# Substitutions in a minibinder against a MarR family regulator

The starting design was a helical minibinder of 71 residues, set against a DNA-binding MarR family transcriptional regulator from Actinoplanes.

Target sequence: MTTAVVPTPAGNLLSSSEEQFFNLFLSAAAAVHRRVSTDLVHDHSITLSDYRALRNLDVATDRRMRLQALADASFLSRSRISRMVRTFERRGFVQRERAEDDGRGWYVRLTPAGQSWLTYFEHSYAQSVRRHALSALDPAAVRAVTAAAQLLA

Starting binder: MKGLLARVLRALEEAKKQPNPAEYFNKVIDEIEREFRREMDSYSKEEKRAYFAIKEFALEQLERLEAEAAA

Folding the sequences together gives this model.
């Protein structure tokens, strides 16, 4: 059910249904990500990954996170999040702050300009997500996928 | 936008000759990003898509260079 699949008695290999689930789960997530990101790139010159990283900051306490926490929440390597943050800082959307309590590492904060920029995209983002992910699923399917994703996270 | 992939591939080859390949390549990606942001309103949808695809490839290569430096 949650994080483990019991192998069949026929061996160590995945069953056909197990293989189908895993392949479709990965493929669907990748396809939806690509389609939403393509819409955002075409319309706003921003990737879905960029949008989600700023969104993670927007919903965080005080709109700030430690750099590693932002990387983890965004599912990006430290290298990728560091570069993204540098780019956003140059554009005025985020600001790096020295950690107060131990003097090590950095916090990243979403600025008022960054908040405004996110608001500018939010309707386009929602429309794209509805078009590519939600329109094919009824409410029960959305709930089931959400529950499954929570168990796997 | 023409020749961006070739530019990235040449830069990756040159990075391997540097004392710190990841640092060198990271600076090249910085330059490319700055140029894109300066000109992005002039790019077609197709050119924007190509830019981001090439950037993704470049970032994958940067991660490999960084992993090699840590080994």
């Amino acid at each position: 059910m949650t994080t483990a699949v019991v192998p069949t008695p026929a061996g160590n290999l995945l069953s056909s249904s197990e293989e189908q689930f895993f392949n479709l789960f990965l493929s669907a997530a990748a396809a939806v990500h690509r389609r939403v990101s393509t819409d955002l790139v075409h319309d706003h010159s921003i990737t879905l990954s960029d949008y989600r990283a700023l969104r993670n900051l927007d919903v965080a306490t005080d709109r700030r996170m430690r750099l590693q926490a932002l990387a983890d929440a965004s599912f990006l390597s430290r290298s990728r999040i560091s570069r993204m943050v540098r780019t956003f800082e140059r554009r005025g959307f985020v600001q790096r702050e020295r950690a107060e309590d131990d003097g090590r590492g950095w916090y990243v904060r979403l600025t008022p300009a960054g908040q405004s920029w996110l608001t500018y995209f939010e309707h386009s983002y929602a429309q794209s997500v509805r078009r590519h992910a939600l329109s094919a699923l009824d409410p029960a399917a959305v709930r089931a996928v959400t529950a499954a994703a929570q168990l796997l996270a | 936008m023409k020749g961006l992939l070739a530019r990235v591939l040449r830069a990756l080859e040159e990075a391997k000759k540097q004392p710190n390949p990841a640092e060198y390549f990271n600076k090249v990606i910085d330059e490319i990003e700055r140029e894109f942001r300066r000109e992005m309103d002039s790019y077609s949808k197709e050119e924007k898509r190509a830019y981001f695809a090439i950037k993704e490839f470049a970032l994958e290569q940067l991660e490999r260079l960084e992993a090699e430096a840590a080994a």

The binder's second helix lay along an arginine-rich target helix, from Arg83 to Arg91. Its third helix ran from target Val41, His42 and the adjoining loop across to Ser77, Ser79 and Arg80. All structures and outcomes described here were computed, and none was confirmed by experiment.

## F52A

Binder Phe52, in helix 3, rested against target Val41, Ser45 and Thr47. For the F52A mutant, the predicted strength of binding shrank. No reliable pose emerged, but alanine was probably too small to cover this patch.

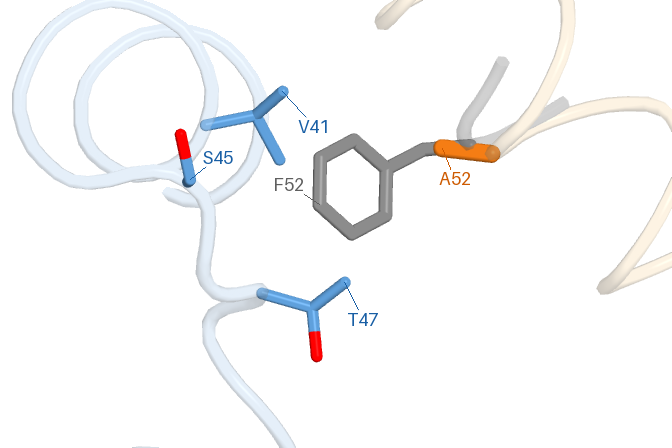
F52A beside target Val41, Ser45 and Thr47, with the old side chain gray, the new one orange and target residues blue. These views use one predicted model apiece and draw its polar contacts as dashes; the text follows the consensus of the predictions, so the two can differ.

## R37K

Binder Arg37, in helix 2, touched target Arg91 despite their like charges. According to the structural model, R37K decreased binding to the target. The mutant's placement was uncertain; lysine may have kept the repulsion while giving up arginine's packing.

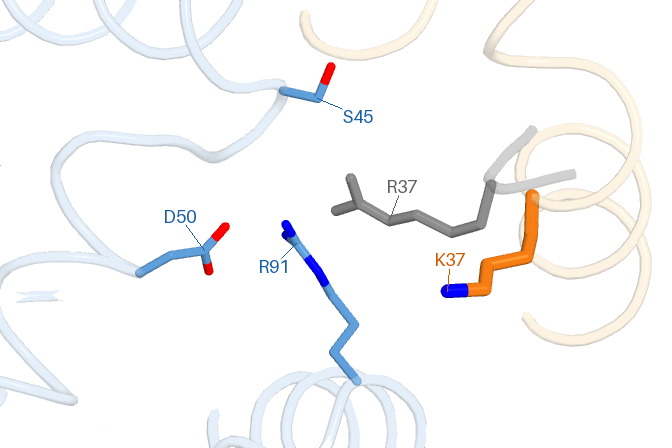
R37K with target Ser45, Asp50 and Arg91.

## D30T

Binder Asp30, in helix 2, formed salt bridges with target Arg83, Arg86 and Arg90. Against the best design so far, still the start, D30T ranked lower for predicted binding. Its contacts could not be assigned, but neutral threonine presumably failed to replace the charge pairing.

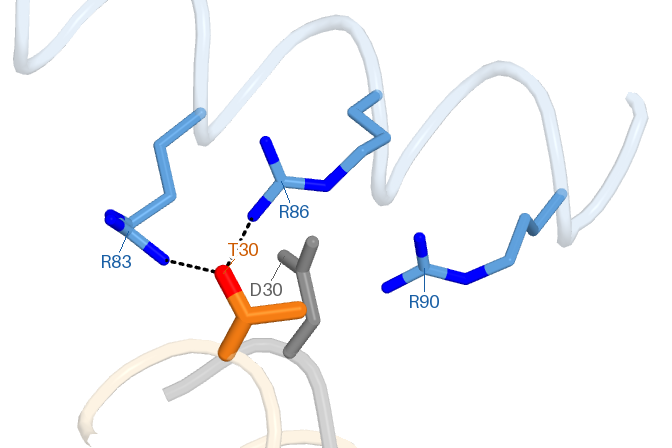
D30T with target Arg83, Arg86 and Arg90.

## E33Y

Binder Glu33, in helix 2, paired with target Arg83 and hydrogen-bonded to Thr87. With E33Y in place, the binder was predicted to hold the target more loosely. The geometry remained unclear, and either the lost charge or the bulky ring could have been responsible.

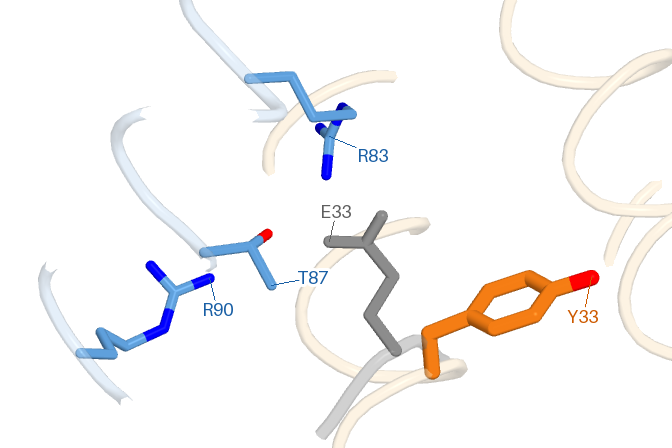
E33Y laid onto the earlier pose, with target Arg83, Thr87 and Arg90.

## D30A

D30A removed the binder carboxylate lying among target Arg83, Arg86 and Arg90. The modelled mutant engaged the target less tightly than the best design so far. It had no dependable pose, though a methyl group would offer those arginines little.

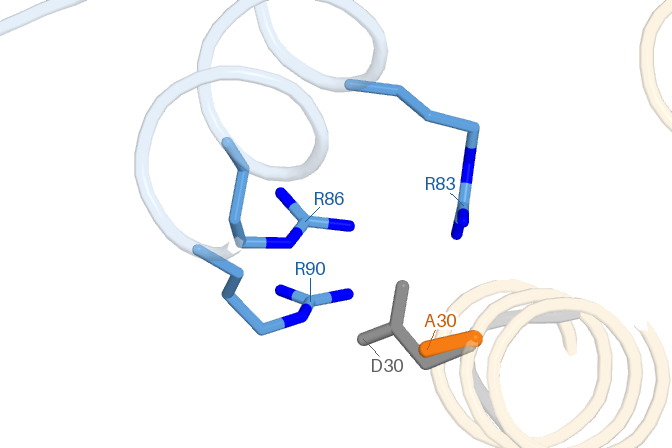
D30A laid onto the earlier pose, with target Arg83, Arg86 and Arg90.

## E63K

Binder Glu63, in helix 3, hydrogen-bonded to target Ser77 and lay against Arg80 in a salt bridge. Where E63K was made, computed affinity slipped. The complex was poorly defined, but the reversal plausibly turned attraction to Arg80 into repulsion.

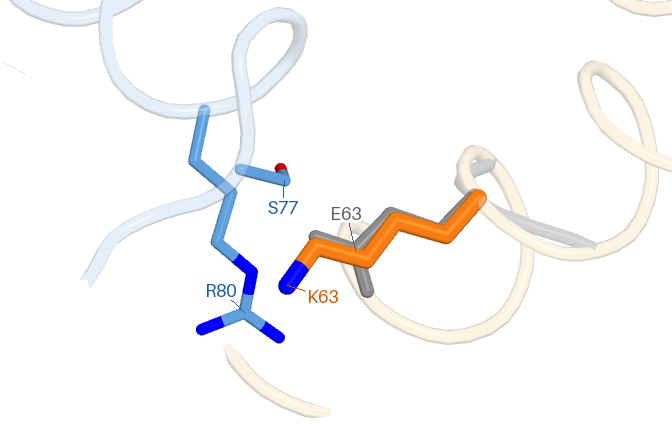
E63K overlaid on the earlier pose, with target Ser77 and Arg80.

## E56W

Binder Glu56, in helix 3, also formed a salt bridge with target Arg80. For E56W, the expected strength of binding fell. Tryptophan could not be placed with confidence; any stacking on arginine apparently did not repay the lost charge.

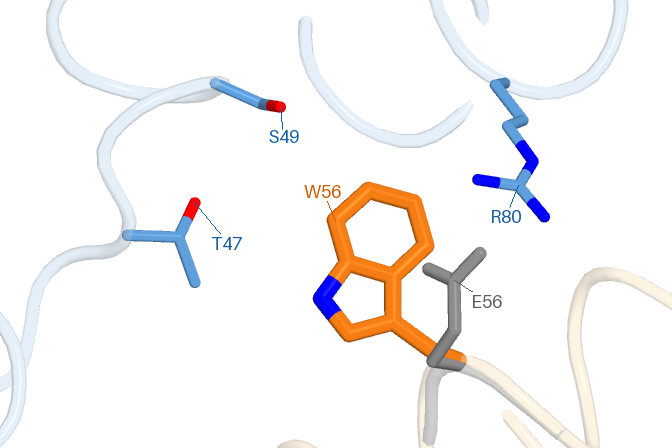
E56W overlaid on the earlier pose, with target Thr47, Ser49 and Arg80.

## E56L

E56L replaced the same binder partner of target Arg80 with a hydrophobic residue of similar size. In the model, it reduced binding and left the pose unsettled. Since leucine and tryptophan both fared worse, the missing carboxylate was a likelier cause than bulk.

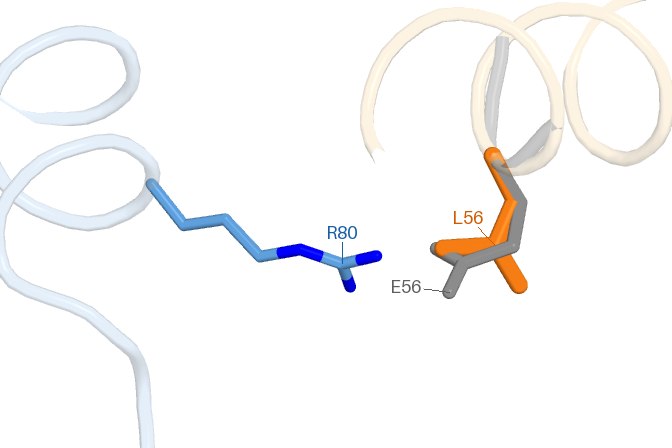
E56L overlaid on the earlier pose, with target Arg80.

## D30N

D30N kept the shape of binder Asp30 but neutralized the group facing target Arg83, Arg86 and Arg90. Compared with the best design so far, it ranked lower for computed binding. No trustworthy structure resulted, yet together with threonine and alanine it suggested that this position needed negative charge.

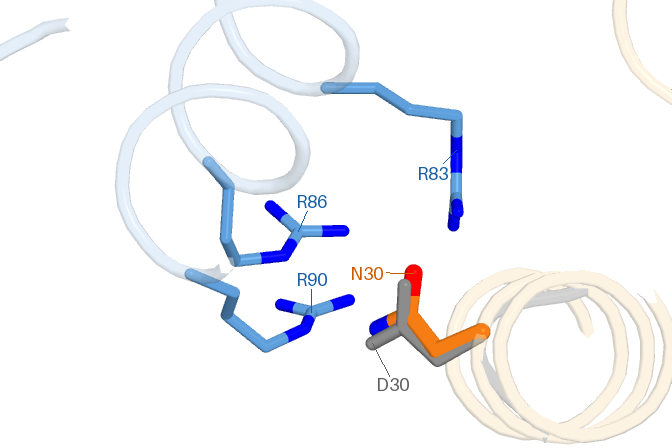
D30N on the earlier pose, with target Arg83, Arg86 and Arg90.

## E63L

E63L put a hydrocarbon where binder Glu63 had met target Ser77 and Arg80. Once it was introduced, the modelled binder bound more loosely. Its contacts were uncertain, but leucine's inability to form a hydrogen bond or salt bridge was the probable cause.

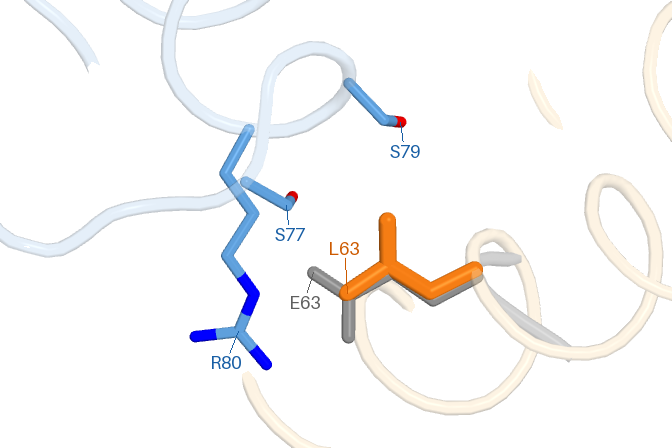
E63L on the earlier pose, with target Ser77, Ser79 and Arg80.

## E63R

E63R gave the same binder position, next to target Ser77 and Arg80, a long cationic side chain. The binder bearing it was predicted to engage less tightly than the best design so far. Although no clear pose was obtained, lysine, leucine and arginine all pointed to a preference for the acid.

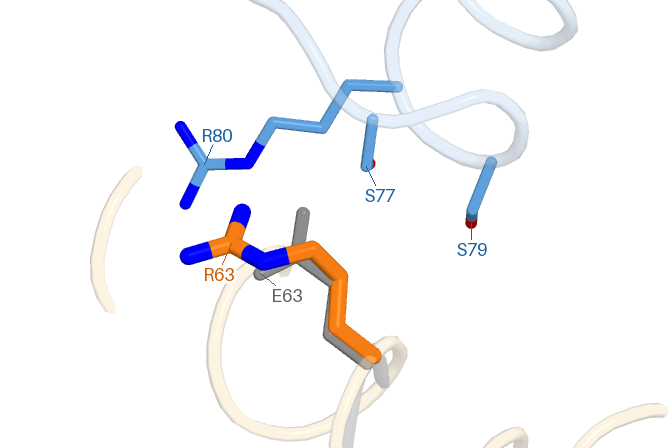
E63R on the earlier pose, with target Ser77, Ser79 and Arg80.

## L59Y

Binder Leu59, in helix 3, nestled against target Arg80 and Arg83. With L59Y, predicted affinity declined. The arrangement was unresolved, but the larger, stiffer ring may have crowded these arginines.

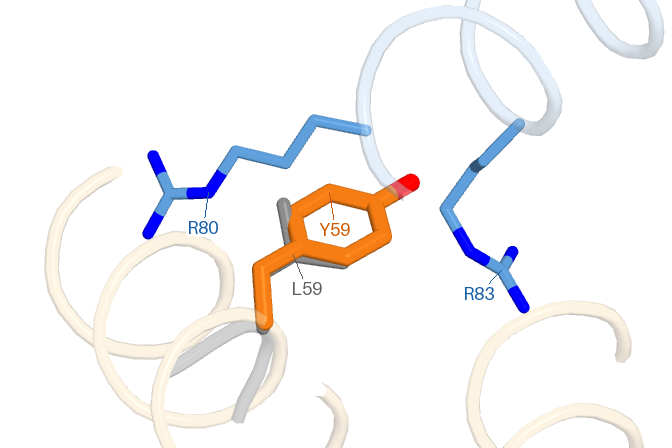
L59Y laid onto the earlier pose, with target Arg80 and Arg83.

## N26D

Binder Asn26, in helix 2, hydrogen-bonded to target Arg83 and Arg86, with a backbone hydrogen bond to Arg83 as well. For the N26D mutant, the predicted strength of binding grew, and it became the best design so far. Aspartate formed salt bridges with both arginines, probably adding attraction with little change of shape.

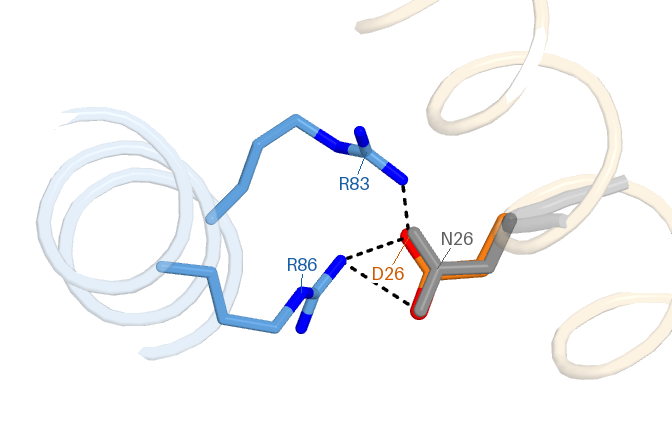
N26D with target Arg83 and Arg86.

## D26A

D26A cut back the binder's new aspartate, which paired with target Arg83 and Arg86. According to the model, it decreased binding, so Asp26 was retained. Alanine only grazed Arg83, suggesting that the position needed a polar group able to reach the arginine.

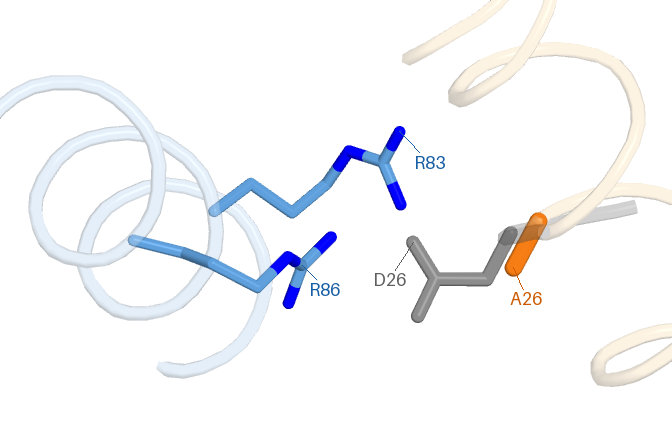
D26A with target Arg83 and Arg86.

## R37D

In the N26D design, R37D reversed the charge of binder Arg37, which lay against target Arg91. Set against the best design so far, the mutant ranked higher for predicted binding and was carried forward. Asp37 formed salt bridges with target Arg90 and Arg91, while binder Met40 gained packing against Arg91 and binder Leu59 against Arg83. Unlike lysine, aspartate apparently converted a repulsion into an attraction.

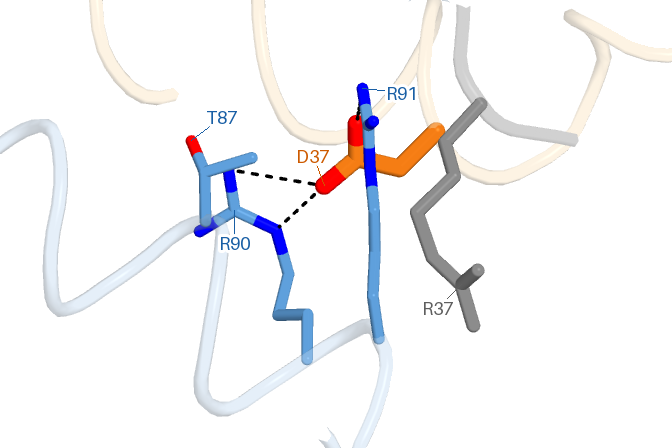
R37D with target Thr87, Arg90 and Arg91.

## F36R

In the N26D+R37D design, binder Phe36 of helix 2 leaned on the target loop at Ser45. With F36R in place, the binder was expected to bind more loosely, and the substitution was dropped. Arg36 found no lasting partner, and binder Asp37 and Met40 lost their contacts with target Arg91. These losses seemingly outweighed a salt bridge gained from binder Asp30 to target Arg83 and a hydrogen bond from binder Glu33 to target Thr87.

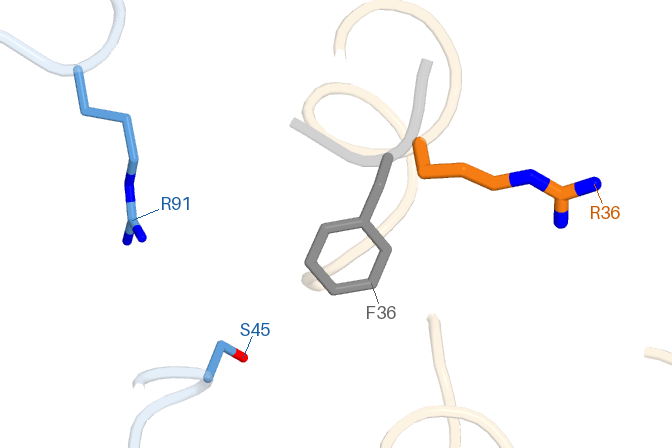
F36R with target Ser45 and Arg91.

## D37P

D37P replaced the binder aspartate bridging target Arg90 and Arg91. The modelled mutant engaged the target far less tightly than the best design so far. Proline made no stable target contact. Binder Asp26 also lost its backbone hydrogen bond to target Arg83, and binder Glu33 and Phe36 no longer packed against target Arg83 and Ser45, respectively. Lacking a backbone amide hydrogen, proline probably distorted helix 2 besides removing the charge.

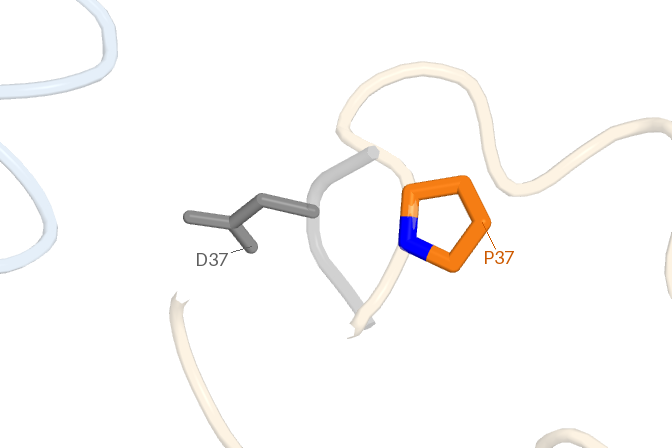
D37P, with the old binder laid onto the new pose and no target residue near enough to draw.

## D26N

In the N26D+R37D design, D26N restored asparagine where binder Asp26 had salt bridges with target Arg83 and Arg86 and a backbone hydrogen bond to Arg83. Where it was made, predicted affinity climbed sharply, giving a new best design. Asn26 hydrogen-bonded to Arg83. Binder Asp30 gained a salt bridge with target Arg83 and lost that with Arg90, and binder Glu66 lost its hydrogen bond to target Ser79. These contacts do not explain so large a gain. Perhaps an acid at position 26 helped alongside Arg37 but, with Asp37 present, competed with Asp30 for the same arginines.

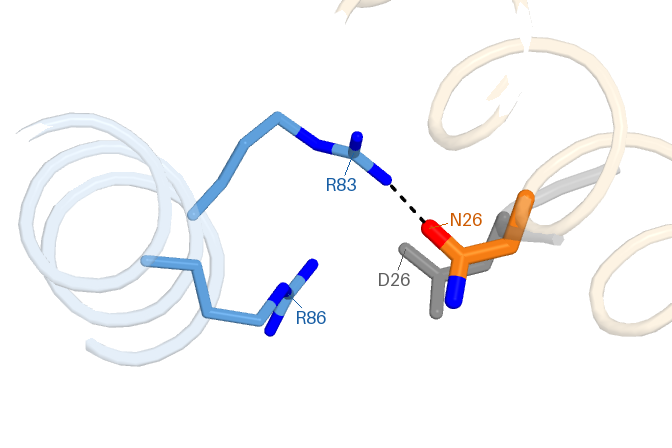
D26N with target Arg83 and Arg86.

## The final design and what the target favors

The best design overall differed from the start only by R37D and ranked far above it, with a confidently predicted interface.

Final binder: MKGLLARVLRALEEAKKQPNPAEYFNKVIDEIEREFDREMDSYSKEEKRAYFAIKEFALEQLERLEAEAAA

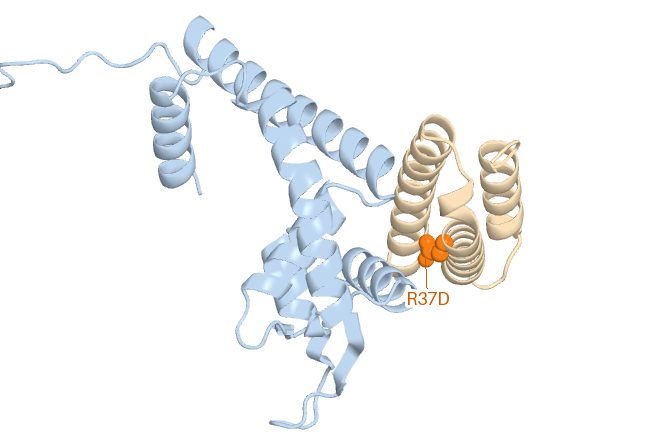
The final complex, with the target pale blue, the binder pale orange and the R37D side chain as orange spheres.

The predictions favored an acidic binder face against the target's arginines. On helix 2, this meant Asp30 at target Arg83 and Arg86, Glu33 at Arg83, and Asp37 at Arg90 and Arg91. On helix 3, it meant Glu56 and Glu63 at target Arg80. Hydrophobic residues completed the fit: binder Phe52 covered target Val41, Ser45 and Thr47, binder Phe36 met Ser45, and binder Leu59 lay against Arg80 and Arg83.

The predictions disfavored neutralizing or reversing those acids, shrinking Phe52, enlarging Leu59 to tyrosine, placing arginine at position 36 and, especially, putting proline at position 37. More negative charge was not always preferred, however. Binder position 26 favored a small polar side chain, aspartate alongside Arg37 but asparagine alongside Asp37, so a charge substitution is worth reassessing whenever another charge on the same face changes.